Reading a binder against a mixed helix and loop surface

The target is a corrinoid adenosyltransferase from Candidatus Roizmanbacteria, and the binder is a protein of 70 residues. The site poses a mixed chemical problem. Its helices offer greasy side chains (I28, I31, L80, L81) beside charged and polar ones (D35, R62, Q66), while its loops offer an aromatic ring (F16), a proline-rich stretch (P75 to P78) containing a lysine (K76), and exposed backbone. A binder has to cover the grease, answer the charges and leave few polar groups unsatisfied. Everything here is computed: both the structures and the verdicts on binding come from predictions, and nothing was measured in a laboratory.

Target sequence: MKVTTKKGDTGTTTLFNQAGIPKHDPLIMLIGENDEAQSFLGLLKTALTDPDIQAYLTDLQRHIYQMMGELSHGPKVPELLLAQWLTELEKREEALLARTPIGNKFIIPGENKKEAWCHVARTAVRRLERNYSHYAAGNPEVKKFIPFINRLSDYLFILGRSYTV
Starting binder sequence: QDLYDLYIEEGSLYTISEEERKSILKLFAKYMKERGKSDEEIKKHFKEFMRTGKSEEFDDFIIYKVQKIV

Each mutant below is built on the best design so far, which at first is the starting design.

1. What do T52V, E56L, I63V and I69M do together? In the binder, T52 grazes the target's L81, E56 grazes R62, and I63 rests against Y65. I69 lies against L15, I31 and S72, and its backbone hydrogen-bonds to T13. This mutant is less likely to bind, by the model, so the best design is unchanged. M69 gives up I31 for T14, L56 loses its contact, and nearby D59 loses its salt bridge with R62. That lost charge pairing may matter, but the four mutations cannot be separated.

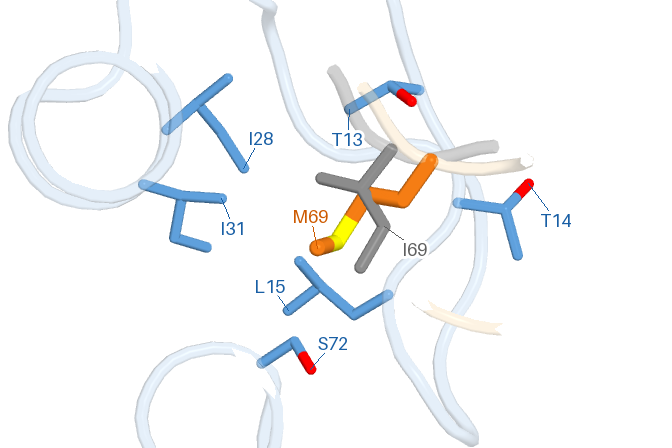
The I69M mutation among target residues T13, T14, L15, I28, I31 and S72, with the old side chain gray, the new one orange and the target blue. These views use one predicted model apiece and draw its polar contacts as dashes; some don't hold up in repeat predictions, and the text doesn't count them.

2. Does the charge at position 56 matter by itself? The mutation E56Q swaps a negative side chain for a neutral one of similar size, at a helix position that only grazes the target's R62. The mutant is about as likely to bind as before, by the model, and is not carried forward. Q56 still grazes R62. Probably the contact is too slight for its charge to count for much.

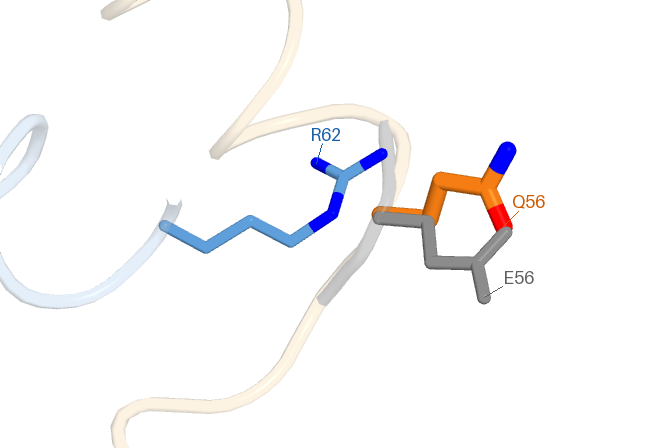
The E56Q mutation beside the target's R62.

3. Can a larger, partly polar ring replace a leucine on the loop? In L13Y, the old residue sits against the target's L80 and L81. By the model, the mutant is far less likely to bind, and L13 stays. Y13 keeps L81, loses L80, and gains packing and a hydrogen bond with Q84. The new bond evidently does not compensate; the bulkier ring may simply suit this greasy spot less well than leucine.

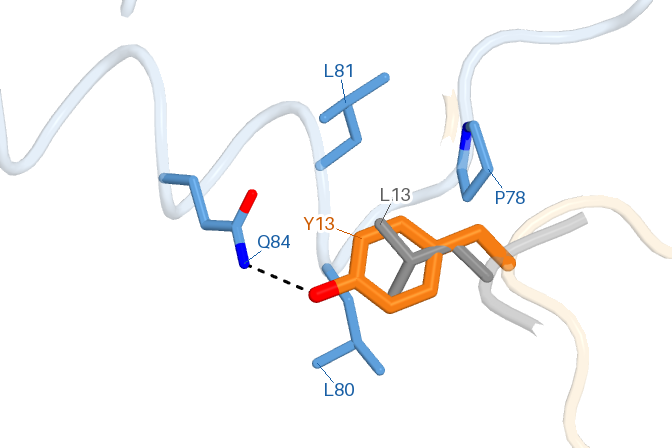
The L13Y mutation near target residues P78, L80, L81 and Q84.

4. What if a greasy residue on the first helix becomes small and polar? L27 lies against the ring of the target's F16, and the mutation is L27S. This mutant is less likely to bind, by the model, and is set aside. S27 has no steady contact with the target, so the likely cost is the lost greasy contact with F16.

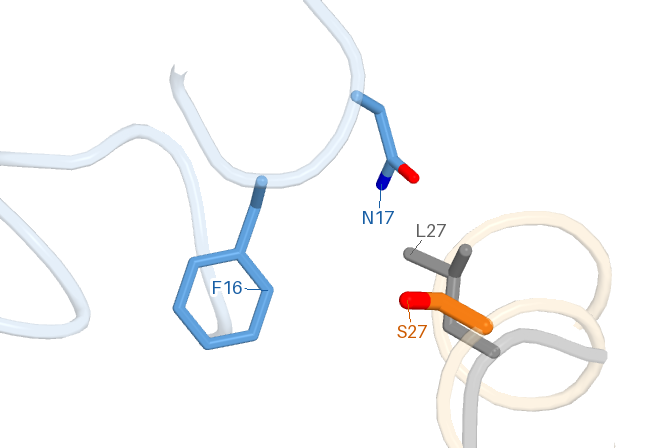
The L27S mutation near target residues F16 and N17.

5. How does the design respond to L6I, S23R, K37Y and K65Q at once? Of the old residues, only K65 touches the target, against F16. The model rates this mutant more likely to bind, and all four mutations are carried forward. R23's side chain now hydrogen-bonds to the backbone of F16 and H73, Q65 stays against F16, and I24 gains F16 and G74. The long, polar arginine plausibly helps by reaching exposed backbone, though no single mutation can be given the credit.

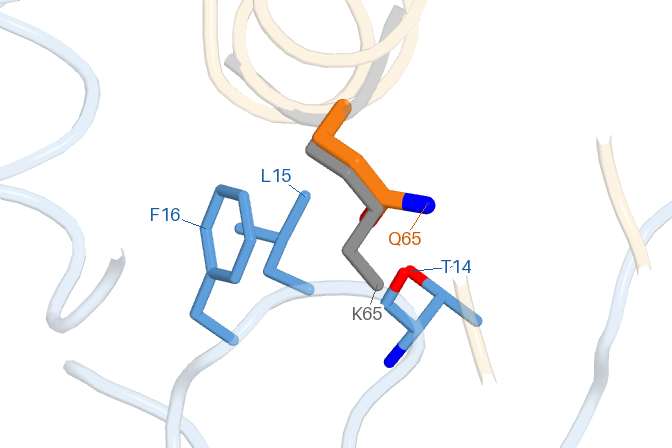
The K65Q mutation near target residues T14, L15 and F16.

6. What depends on the tyrosine at position 14? Y14 lies along the target's proline-rich loop, touching P75, K76, V77 and P78, as well as L81, and it hydrogen-bonds to Q66. K54 has no steady contact. The mutant carries Y14N and K54R. It is far less likely to bind, by the model, and the best design stands. The prediction does not settle on a trustworthy arrangement, so new contacts cannot be read. Losing the broad aromatic ring is a reasonable suspect, but K54R came with it.

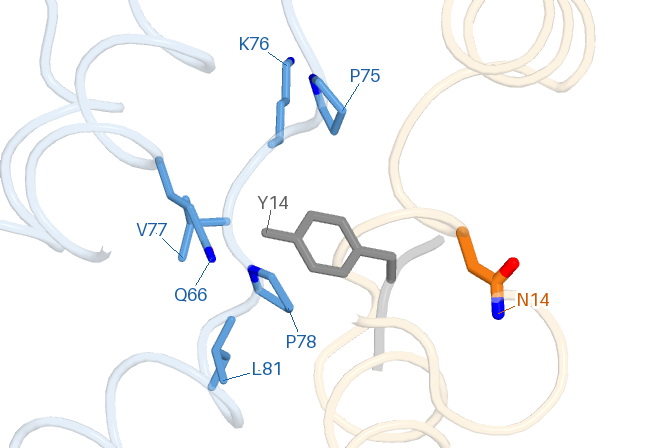
The Y14N mutation, laid onto the earlier design's pose, near target residues Q66, P75, K76, V77, P78 and L81.

7. Does L27S behave the same way now that R23 is present? The old L27 again lies against the target's F16. This time the mutant is more likely to bind, by the model, and S27 is carried forward. S27 touches F16 and N17, while R23 gains contacts with N17 and Q18, including a hydrogen bond to Q18. A small side chain may leave the arginine more room, which would explain why the same mutation fared worse before R23 arrived.

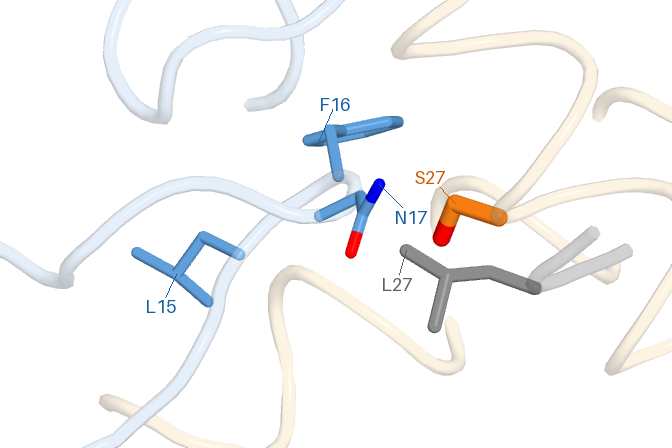
The L27S mutation near target residues L15, F16 and N17.

8. Can residues that never touch the target matter? Y7K and E9D both fall in the binder's first loop, away from the interface. By the model the mutant is more likely to bind, and both mutations are kept. Neither new residue meets the target, and Y14 even loses its hydrogen bond to Q66. The contacts do not explain the gain.

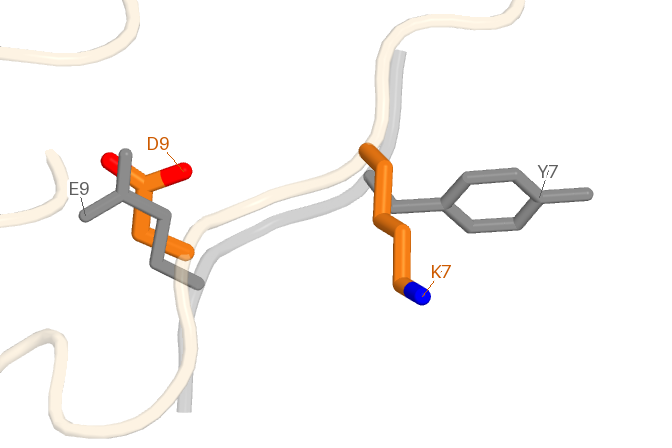
The Y7K and E9D mutations, with no target residue close enough to be drawn.

9. What happens when the third helix trades an acid for a large ring? D59 forms a salt bridge with the target's R62 and a hydrogen bond to Q66; its neighbor F58 sits against P75. The mutations are F58Y and D59W. The mutant is far less likely to bind, by the model, so both old residues stay. W59 still covers R62 and Q66 but cannot pair with the arginine's charge, and Y58 only grazes P75. The missing negative charge is a likely cause, though the two mutations are not separated.

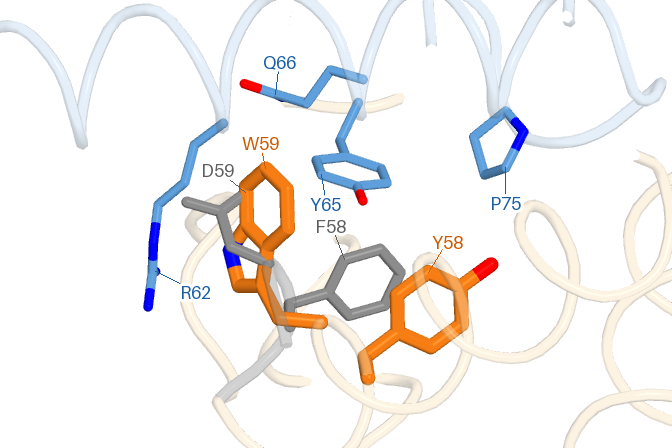
The D59W and F58Y mutations near target residues R62, Y65, Q66 and P75.

10. How much change do E20 and F61 tolerate? E20 forms a salt bridge with the target's K76, and F61 lies against F16. The mutant combines E20D, which shortens the acid, with F61K, which replaces a ring with a charged chain. By the model it is far less likely to bind, and it is dropped. No reliable arrangement emerges, so its contacts stay unknown. Losing the greasy ring beside F16 may be costly, but this pair cannot prove it.

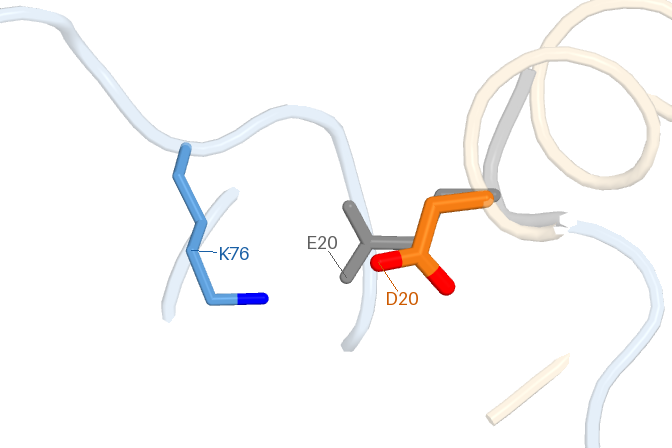
The E20D mutation, laid onto the earlier design's pose, near the target's K76.

11. Would a tyrosine at position 63 profit from the polar groups nearby? I63 rests against the target's Y65, and K26 grazes N17. The mutations are K26E and I63Y. The result is less likely to bind, by the model, and the best design remains. Yet Y63 keeps Y65 and adds packing and a hydrogen bond with D35, while E26 still grazes N17. The contacts do not account for the decline.

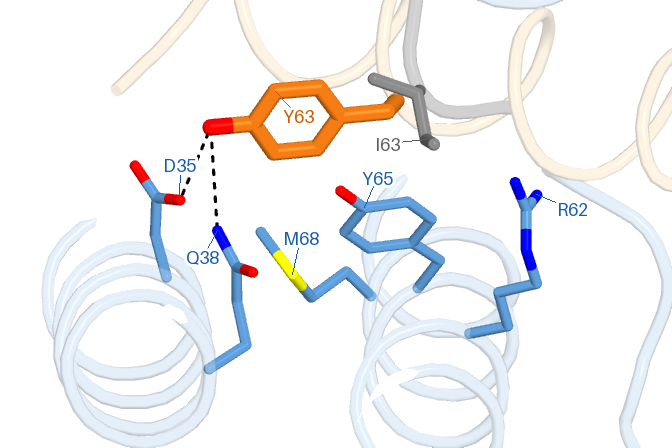
The I63Y mutation near target residues D35, Q38, R62, Y65 and M68.

12. What if the charge at position 20 is reversed? The single mutation E20R replaces the acid that pairs with the target's K76. This mutant is far less likely to bind, by the model, and E20 is retained. R20's side chain hydrogen-bonds to the backbone of H73 and G74, but its positive charge sits close to that of K76. Repulsion between like charges is the probable reason.

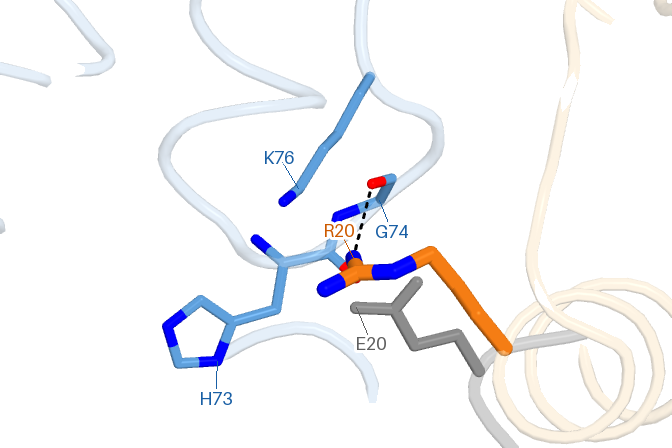
The E20R mutation near target residues H73, G74 and K76.

13. Since K76 is positive, could an acid serve at position 14? Y14E tests this alone, replacing the ring that covers P75, K76, V77, P78 and L81. The mutant turns out far less likely to bind, by the model, and Y14 stays. E14 has no steady contact, L13 slips from L80 and L81 to P78, and E20 loses its salt bridge with K76. A negative charge apparently cannot replace the broad contact of the ring.

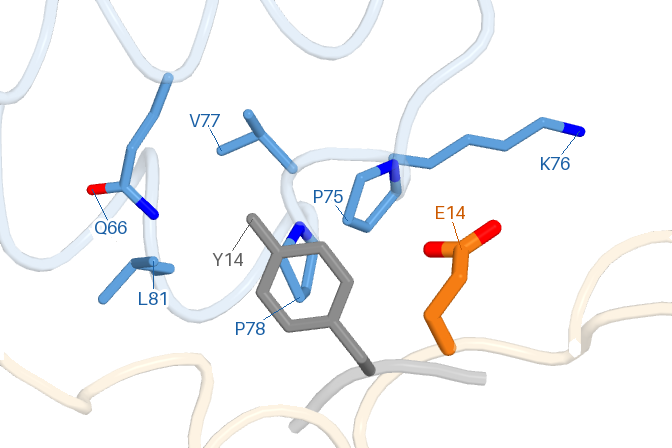
The Y14E mutation near target residues Q66, P75, K76, V77, P78 and L81.

14. What do F49A and K68E remove? F49 sits against the target's Q66 and P75. K68 lies against L15, and its side chain hydrogen-bonds to the backbone of T14. By the model, the double mutant is far less likely to bind and is not adopted. A49 touches nothing steadily, and E68 only grazes T5, K7 and L15. The lost ring and the lost hydrogen bond are both plausible causes, and they cannot be told apart.

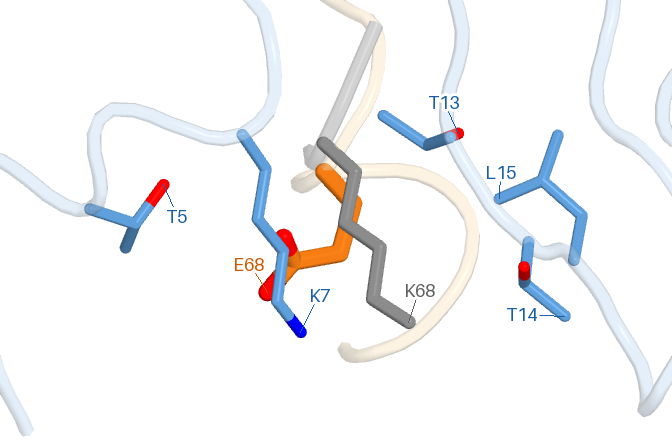
The K68E mutation near target residues T5, K7, T13, T14 and L15.

15. Can four interface positions change together? The mutant carries E20D, K26E, V66A and Q67E. Before, E20 pairs with the target's K76, K26 grazes N17, V66 rests against M68, and Q67 grazes Y65. The mutant is about as likely to bind, by the model, and the best design is kept. D20 and E67 have no steady contact, and A66 only grazes Y65 and M68. I62 gains Y65, which may offset some loss. Since E20D is tolerated here, suspicion in the earlier pair shifts toward F61K, without settling it.

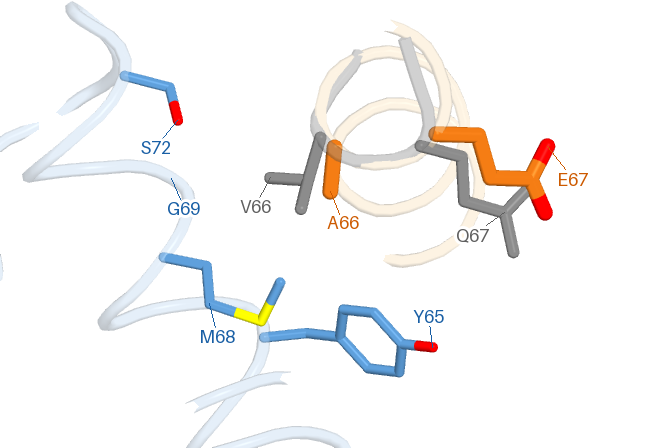
The V66A and Q67E mutations near target residues Y65, M68, G69 and S72.

16. Is serine still preferred at position 27? S27L restores the starting leucine, where S27 touches the target's F16 and N17. This mutant is less likely to bind, by the model, and serine stays. L27 meets the same two residues, but R23 loses N17 and its hydrogen bond to Q18, and E20 loses its salt bridge with K76. The larger side chain may crowd R23, in line with both earlier results here.

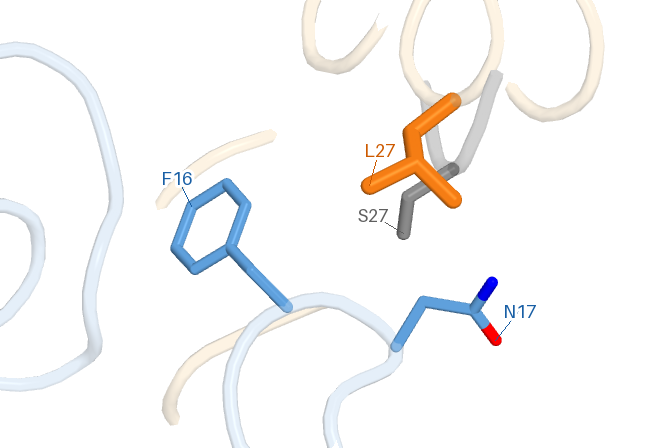
The S27L mutation near target residues F16 and N17.

The overall best is therefore the design that gained Y7K and E9D, which also carries L6I, S23R, L27S, K37Y and K65Q. By the model, it is far more likely to bind than the starting design.

Final binder sequence: QDLYDIKIDEGSLYTISEEERKRILKSFAKYMKERGYSDEEIKKHFKEFMRTGKSEEFDDFIIYQVQKIV

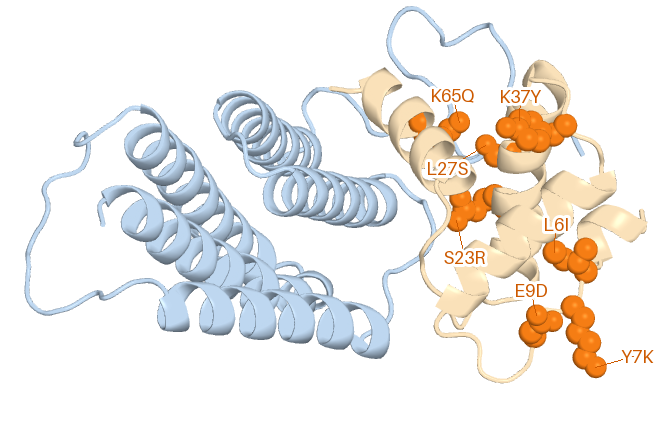
The whole final complex, with the target pale blue, the binder pale orange, and the side chains that differ from the start shown as orange spheres.

What does this target want from a binder? The predictions favor a broad aromatic ring at position 14, against the proline-rich loop and L81; an acid there fails on its own. They favor leucine at 13, facing L80 and L81. Near K76, position 20 should not be positive; glutamate pairs with the lysine, and aspartate is tolerated in one combination. Positions 23 and 27 are best chosen together: serine at 27 does well beside R23 but poorly without it. Facing R62, an acid at 59 looks valuable, with D60 also pairing there, though D59 was only changed alongside other residues. Greasy rings at 49, 58 and 61 and a lysine at 68 look worth keeping, with the same doubt. Position 56 is forgiving. The advice, then, is to match charges, keep greasy surfaces covered, and not assume that an added hydrogen bond repays a lost fit. Some predicted gains, such as Y7K with E9D, remain unexplained by contacts.